# Side-chain changes in a minibinder against a Methylovulum miyakonense DUF4124 protein

The starting design was a 64-residue helical minibinder set against a DUF4124 domain-containing protein from Methylovulum miyakonense. All structures and binding effects described here were computed, and none was measured.

Target sequence: MKFLLLILTSLFTMGVSAEVYKCTDASGNKVYRSSPCSEGYKNIQIDLTTGKTVDLDEEKKLQILKAQKEQEELEHKQLEEQQENLRKLQIINESKKNQLLIKENPNKFSAFAIPPYELEKLTPLVKRYEGRLAEIERLRGIAAQQALASGQCNRVESSELNERSTKDLLVFLVDCSNTKSFYFDQNQLAKQ

Starting binder sequence: MKEEEYEELAEELFRKFEQEFRNKSGYYSPYRLYRFMRKKMKKQKYPDKVYIILEQLIIEDFEK

Co-folded model of the target and the binder:
């Protein structure tokens, strides 16, 4: 009996929150509640021990806005990652075309004529143009073939981006087994 | 020159220069080995067939 009364008294004191809710309707009428306000009321939480107030409607709006911003930032980051992965895939695909060409034609190309780029170990020259690596892979493959087609190159030893390049005009150097070398700019290679 | 003679020459060149490269380099790749061998072979002109076989020997060495 006395023990049960003490337990119930403790539950009642723990159930007494230091918080009350001021609910204001559209007409400006106010009611105070021990629980949050119904839909359609302005909902202000009051800490009975401090007198501090929190506008729960405004805080909810801020939390929704924050969550929306975080979601938009995540989506933007995921899109950027997808675009980067597609760029890398394009570089790999162009490199595979070059490697297949070389592998099928060992009499025309050194197996090491067009080494696949290692994106973590680019030379300073190639790194300067790293946003264009898929284009560079394609063009250095075309340059190798164009040197052979000239009839002046017996076997391609190397085809690579050359330091004469600018952002407006890529230049490639092809070295051949007969000691001849060829410079091709991207406009010459586009006319293929 | 017969096909076997090209193979024997390429194998001899590979053994000679791979051992020398291994003694000097801390970083080992097929491309670096190929460049090293080409540099060492500059003094003498070899038929393209020798280079073709040598290139295959380098590839096989790195794939084992």
């Amino acid at each position: 009996m006395k023990f049960l009364l003490l337990i119930l008294t403790s539950l009642f004191t723990m159930g007494v929150s230091a918080e009350v809710y001021k609910c204001t309707d559209a007409s400006g009428n106010k009611v105070y509640r021990s629980s949050p306000c119904s839909e359609g009321y302005k909902n202000i939480q009051i800490d009975l021990t401090t007198g501090k107030t929190v506008d729960l409607d405004e805080e909810k709006k801020l939390q929704i806005l924050k969550a929306q911003k975080e979601q938009e930032e995540l989506e933007h980051k995921q899109l950027e990652e997808q675009q980067e992965n597609l760029r890398k895939l394009q570089i790999i695909n162009e490199s595979k075309k070059n490697q297949l060409l070389i592998k099928e034609n060992p009499n025309k190309f050194s197996a090491f004529a067009i080494p696949p780029y290692e994106l973590e170990k680019l030379t300073p020259l190639v790194k300067r143009y790293e946003g264009r690596l898929a284009e560079i892979e394609r063009l250095r493959g075309i340059a190798a073939q164009q040197a052979l087609a000239s009839g002046q190159c017996n076997r391609v030893e190397s085809s690579e981006l050359n330091e004469r390049s600018t952002k407006d005009l890529l230049v490639f150097l092809v070295d051949c087994s007969n000691t001849k070398s060829f410079y091709f700019d991207q406009n010459q290679l586009a006319k293929q | 020159m017969k096909e076997e003679e090209y193979e024997e020459l390429a194998e001899e060149l590979f053994r000679k220069f791979e051992q020398e490269f291994r003694n000097k380099s801390g970083y080992y790749s097929p491309y670096r080995l190929y460049r090293f061998m080409r540099k060492k072979m500059k003094k003498q002109k070899y038929p393209d067939k020798v280079y073709i076989i040598l290139e295959q020997l380098i590839i096989e060495d790195f794939e084992k």

The binder met the target through its second and third helices. Its Pro30, Tyr31, Tyr34, Glu55, Ile58 and Ile59 gathered around Phe112 in a target loop. Tyr34 and Glu55 hydrogen-bonded to the target's Ser110, and Glu55 and Arg38 formed salt bridges with the target's Arg155 and Glu157, respectively. Throughout, positions up to 64 are the binder's, and higher numbers are the target's.

## 1. Variant p.Tyr34Phe, p.Ile52Thr

These changes gave a predicted loss against the starting design. In helix 2, Phe34 still lay against Phe112 but lacked the hydroxyl that had bonded to Ser110. In helix 3, Thr52 gave up isoleucine's contact with Asn107 and hydrogen-bonded to Arg155 and the Pro106 backbone. The new bonds apparently did not offset what was removed.

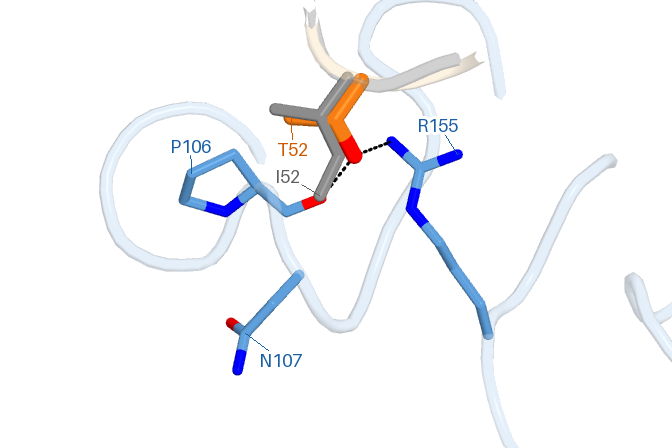
The p.Ile52Thr change is shown near Pro106, Asn107 and Arg155, with the old side chain gray, the new one orange and target residues blue. Here and below, any dashes link polar atoms that lie close in one sampled model; the text follows the consensus of the predictions, so the two can differ.

## 2. Variant p.Tyr34His, p.Ile52Val

This variant was expected to be a stronger binder than the start, and both changes were carried forward. His34 kept a ring against Phe112 without bonding to Ser110, while the smaller Val52 touched Pro106 and Arg155 instead of Pro106 and Asn107. The contacts do not explain the gain, although they suggest that the Ser110 bond from position 34 was dispensable.

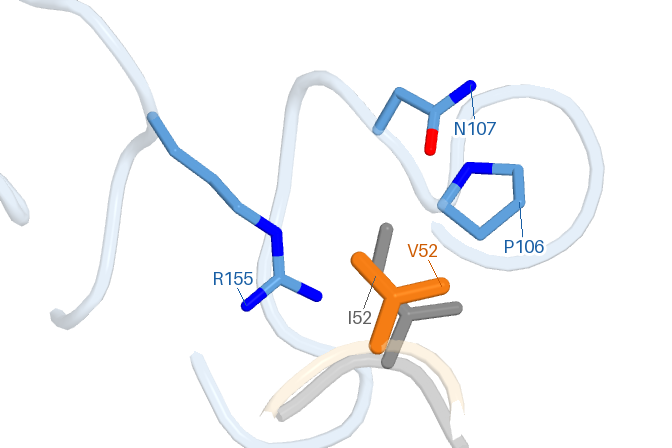
The p.Ile52Val change is shown with target Pro106, Asn107 and Arg155.

## 3. Variant p.His34Ile, p.Arg38His

A large loss was predicted against the best design so far. Ile34 still touched Phe112, but His38, in the same helix, merely rested against Glu157, whose salt bridge passed to Lys42. Asp48 also lost its contacts with Arg155 and Ser177. Shorter, mostly uncharged histidine may have replaced arginine poorly, or position 34 may have needed a ring.

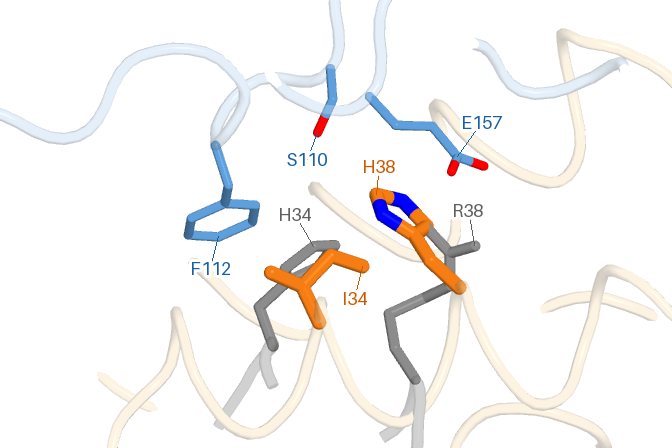
The p.His34Ile and p.Arg38His changes are shown with target Ser110, Phe112 and Glu157.

## 4. Variant p.Lys42Arg, p.Glu55Asp

The pair produced a predicted gain and was retained, making this the best design so far. Lys42, in helix 2, had made no lasting contact. Arg42, whose guanidinium group can engage several partners, formed a salt bridge with Asp175 and hydrogen-bonded to Ser181 and the Thr179 backbone.

In helix 3, the shorter Asp55 preserved the bonds to Ser110, Arg155 and the Ala111 backbone, despite lying near the like-charged Glu157. His34 now bonded to Ser110 and Glu157, while Arg38 lost its Glu157 salt bridge. Either change may have contributed.

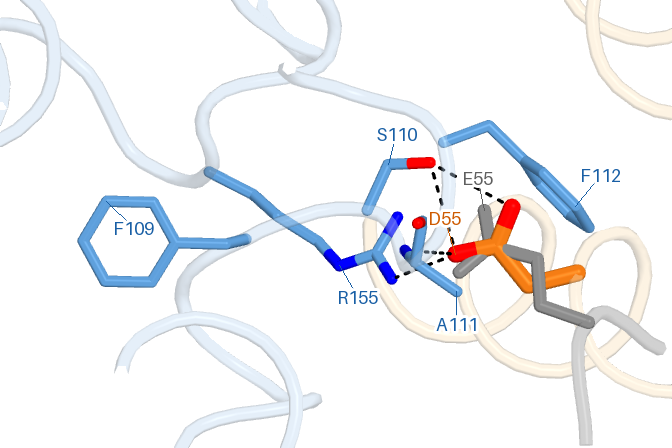
The p.Glu55Asp change is shown with target Phe109, Ser110, Ala111, Phe112 and Arg155.

## 5. Variant p.Lys43Gly, p.Asp48Asn

The result was a predicted loss. Lys43 had held no stable contact, and Gly43 only grazed Thr179. In helix 3, Asn48 traded aspartate's Ser177 bond for bonds to Asn154 and the Asn107 backbone. Arg42 lost its Thr179 backbone bond, perhaps because flexible glycine loosened the end of helix 2.

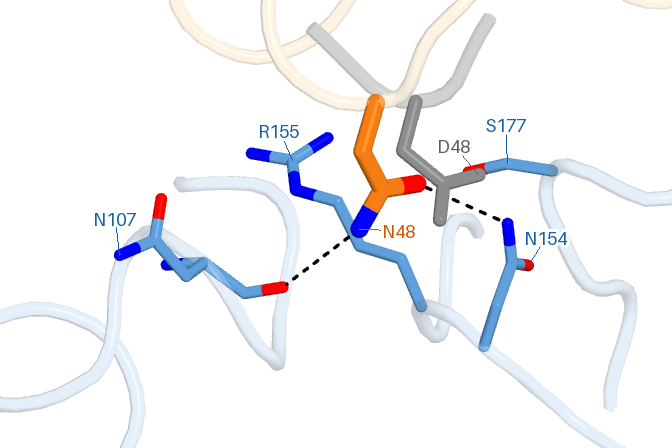
The p.Asp48Asn change is shown with target Asn107, Asn154, Arg155 and Ser177.

## 6. Variant p.His34Ser, p.Asp55Thr

This combination was expected to be a much weaker binder. It could not be placed reliably on the target, so its contacts were unknown. Serine removed a ring from beside Phe112, and threonine removed the charge that paired with Arg155. Both original residues had bonded to Ser110, so the pair plausibly undermined the same patch.

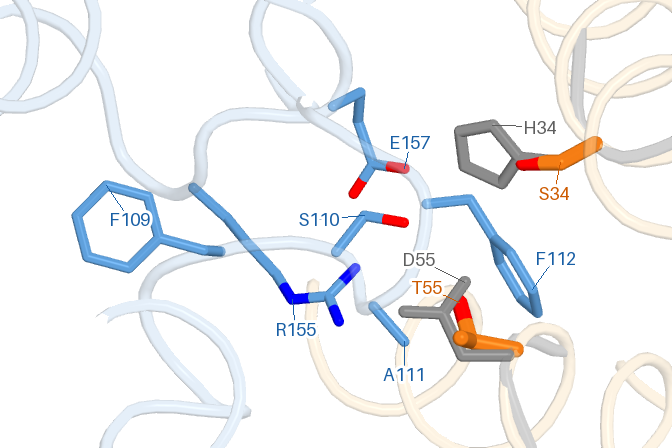
The p.Asp55Thr and p.His34Ser changes are overlaid on the earlier design's pose, near target Ser110, Phe112, Arg155 and Glu157.

## 7. Variant p.Tyr31Asn, p.Tyr51Met

A large predicted loss followed. Tyr31, in helix 2, had covered Phe112, Pro115 and Pro116, whereas Asn31 reached only Pro115. Tyr51, in helix 3, had rested on Glu157 and Ser177, while Met51 only brushed Arg155 and Glu157. Aromatic rings stack well against prolines and other rings, so the lost coverage at position 31 was a plausible contributor.

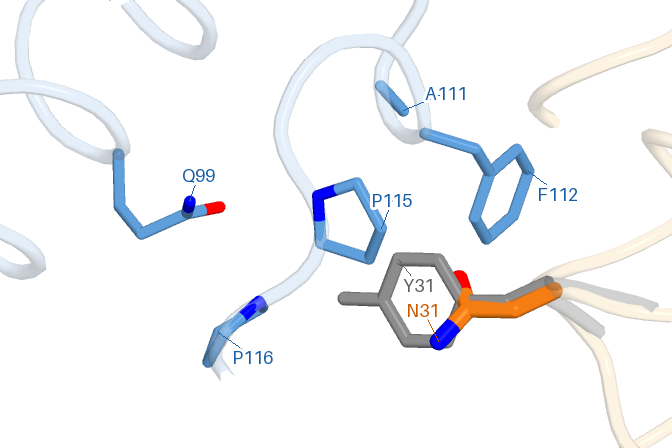
The p.Tyr31Asn change is shown with target Gln99, Ala111, Phe112, Pro115 and Pro116.

## 8. Variant p.Gln44Tyr, p.Ile58Trp

These changes led to a large predicted loss. The modelled binding position was too uncertain for contacts to be read. Gln44, in a loop, had scarcely reached Thr179, while Ile58, in helix 3, had sat against Phe112. Tryptophan may have been too bulky for that enclosure, although its effect was not isolated.

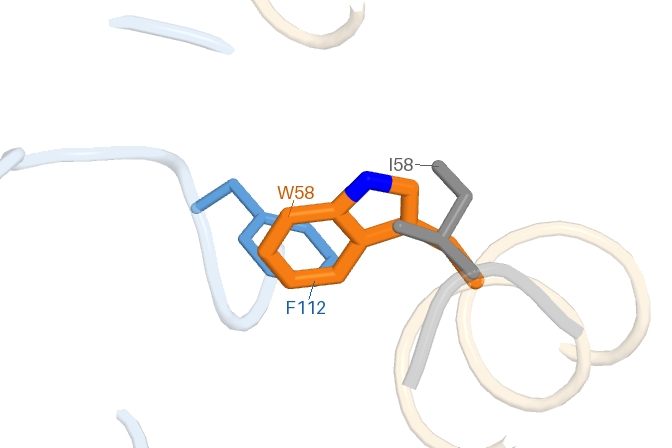
The p.Ile58Trp change is overlaid on the earlier design's pose, beside target Phe112.

## 9. Variant p.Gln44Glu, p.Asp55Glu

This variant was expected to be a weaker binder. Glu44 lost glutamine's marginal contact with Thr179. Glu55 kept aspartate's bonds and avoided its close approach to Glu157, and Arg38 regained its salt bridge there. However, His34 lost its bonds to Ser110 and Glu157, suggesting that the longer acid disturbed its neighbor.

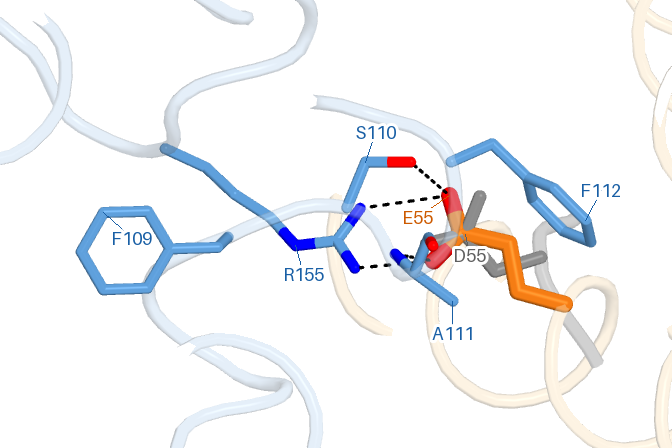
The p.Asp55Glu change is shown with target Phe109, Ser110, Ala111, Phe112 and Arg155.

## 10. Variant p.Asp55Glu, p.Ile59Val

A loss was again predicted. In helix 3, the smaller Val59 only skimmed Ala111 and Phe112, where isoleucine had been seated against the ring. Glu55 kept the acid's bonds, but His34 again lost its bonds to Ser110 and Glu157. The repetition suggested that aspartate better accommodated His34, although both variants carried a second change.

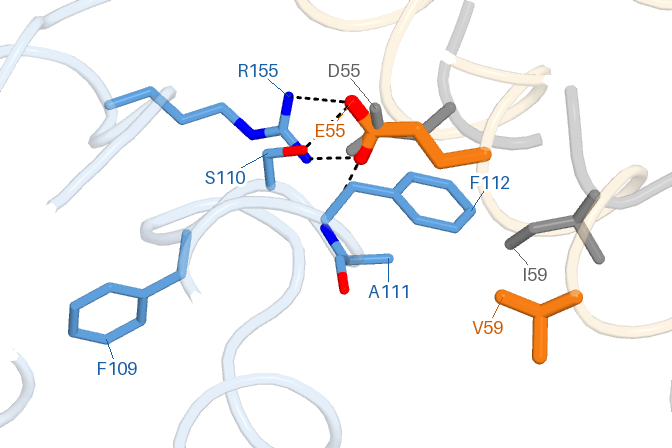
The p.Asp55Glu and p.Ile59Val changes are shown with target Phe109, Ser110, Ala111, Phe112 and Arg155.

## 11. Variant p.Arg38Leu, p.Asp48Asn

Predicted binding was essentially unchanged, and the pair was not retained. Leu38 kept contact with Glu157 but lost arginine's Ser158 contact and Asp175 salt bridge. Asn48 preserved the Ser177 bond and added one to the Asn154 backbone, while Arg35 gained bonds to the Phe112 and Ala113 backbone. Neither original charge seemed essential, which cast doubt on charge loss alone as the explanation for variants 3 and 5.

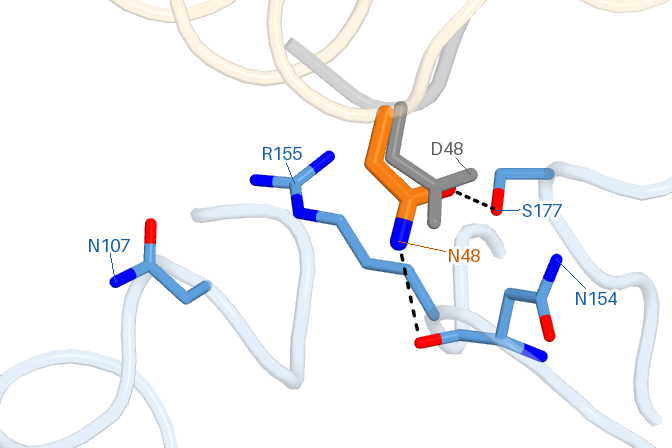
The p.Asp48Asn change is shown with target Asn107, Asn154, Arg155 and Ser177.

## 12. Variant p.Arg42Trp, p.Tyr51Asn

The outcome was a predicted loss. Trp42 made only glancing contact with Thr179, forfeiting arginine's bonds to Asp175, Thr179 and Ser181. Asn51 barely reached the surface that tyrosine had covered, and Arg38 switched its salt bridge from Asp175 to Glu157. A large, uncharged ring appeared ill suited to the polar patch around Asp175.

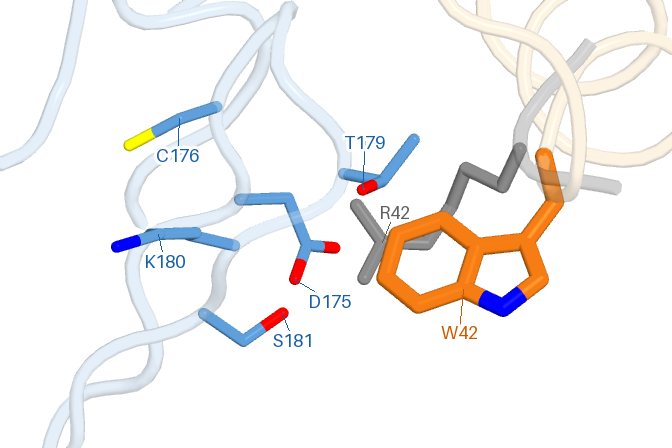
The p.Arg42Trp change is shown with target Asp175, Cys176, Thr179, Lys180 and Ser181.

## 13. Variant p.Tyr31Gln, p.His34Tyr

This pair was expected to make a far weaker binder. Gln31, like asparagine earlier, kept Pro115 but lost Phe112 and Pro116. Tyr34 retained the Ser110 bond and Phe112 contact but lacked histidine's bond to Glu157. Both variants with an amide at position 31 fared poorly, supporting a role for the ring without isolating it.

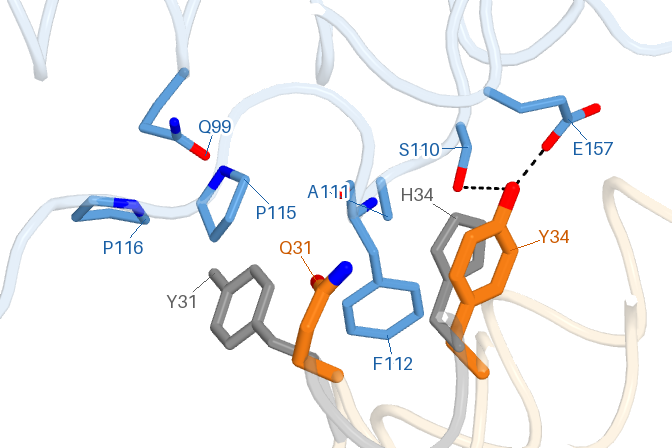
The p.His34Tyr and p.Tyr31Gln changes are shown near target Ser110, Phe112, Pro115, Pro116 and Glu157.

## 14. Variant p.Pro30Leu, p.Val52Asn

The predicted loss was large. No dependable arrangement of the complex emerged, leaving the cause uncertain. Pro30, in helix 2, had touched Phe112, and Val52 had lain against Arg155. Leucine may have altered the local backbone, or polar asparagine may have suited the side of Arg155 less well than valine.

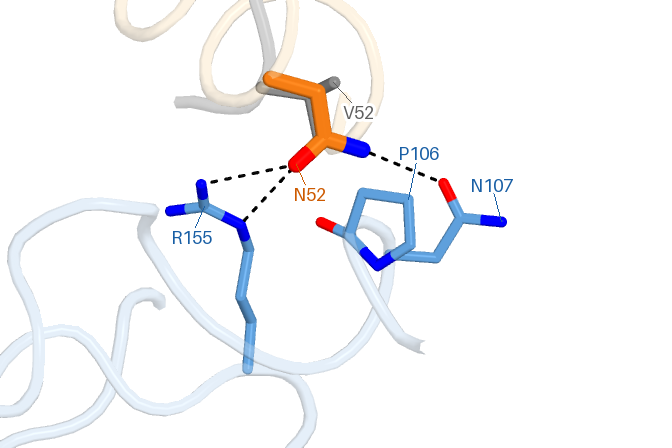
The p.Val52Asn change is shown with target Pro106, Asn107 and Arg155.

## 15. Variant p.Pro30Trp, p.Asp48Thr

These changes brought a predicted loss. Trp30 extended beyond proline's Phe112 contact to Pro115 and Pro116, but the binder shifted. Tyr31 left Phe112, His34 lost its bonds to Ser110 and Glu157, and Thr48 lacked aspartate's bond to Ser177. The added bulk may have won contact by displacing established interactions.

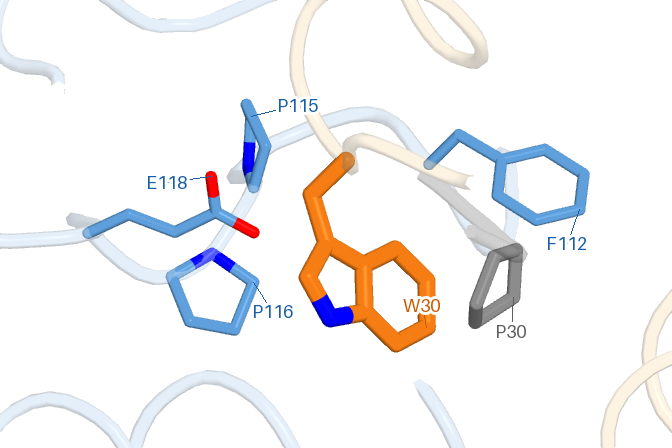
The p.Pro30Trp change is shown with target Phe112, Pro115, Pro116 and Glu118, with the old binder overlaid on the new pose.

## 16. Variant p.His34Arg, p.Arg42Phe

A much weaker binder was expected from this pair. Arg34 kept the Phe112 contact and formed a salt bridge with Glu157, but lost the Ser110 bond and placed positive charge near Arg155. Phe42, like tryptophan before it, only grazed Thr179 and replaced none of arginine's bonds. Repulsion and lost polar contacts may both have contributed.

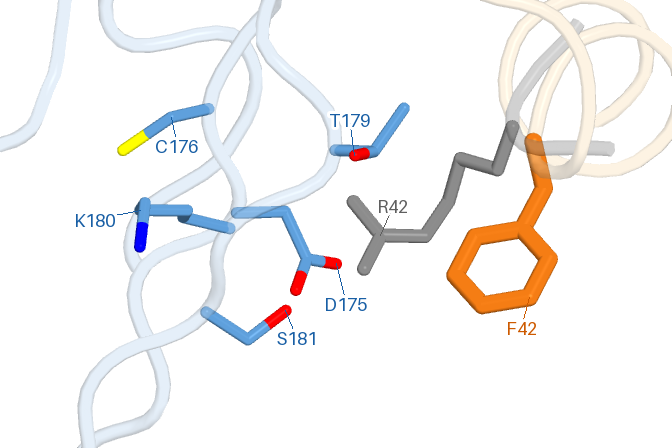
The p.Arg42Phe change is shown with target Asp175, Cys176, Thr179, Lys180 and Ser181.

## Final design and the target's preferences

Variant 4 was the best design overall, carrying p.Tyr34His, p.Lys42Arg, p.Ile52Val and p.Glu55Asp. It showed a large predicted gain over the start, with a confidently modelled interface.

Final binder sequence: MKEEEYEELAEELFRKFEQEFRNKSGYYSPYRLHRFMRKKMRKQKYPDKVYVILDQLIIEDFEK

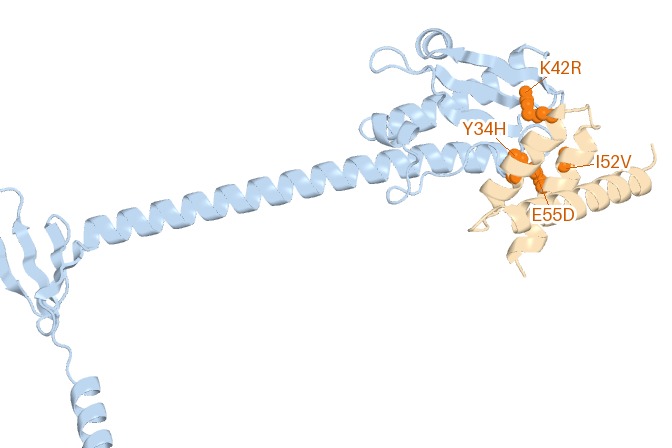
The final complex is shown with the target pale blue, the binder pale orange and side chains that differ from the start as orange spheres.

Because changes came in pairs, preferences at single positions remained inferences. The predictions favored enclosing the target's Phe112 with compact Pro30, aromatic Tyr31 and aliphatic Ile58 and Ile59. Beside it, they favored histidine at 34, bonding to Ser110 and Glu157, and a short acid at 55, engaging Ser110, Arg155 and the Ala111 backbone. They also favored arginine at 42 for Asp175, Thr179 and Ser181, tyrosine at 51 against Glu157 and Ser177, and small, nonpolar valine at 52. Positions 38 and 48 tolerated leucine and asparagine together.

The predictions argued against extra bulk at 30 or 58, amides at 31, aromatic rings at 42, positive charge at 34 near Arg155, and removing the acid at 55.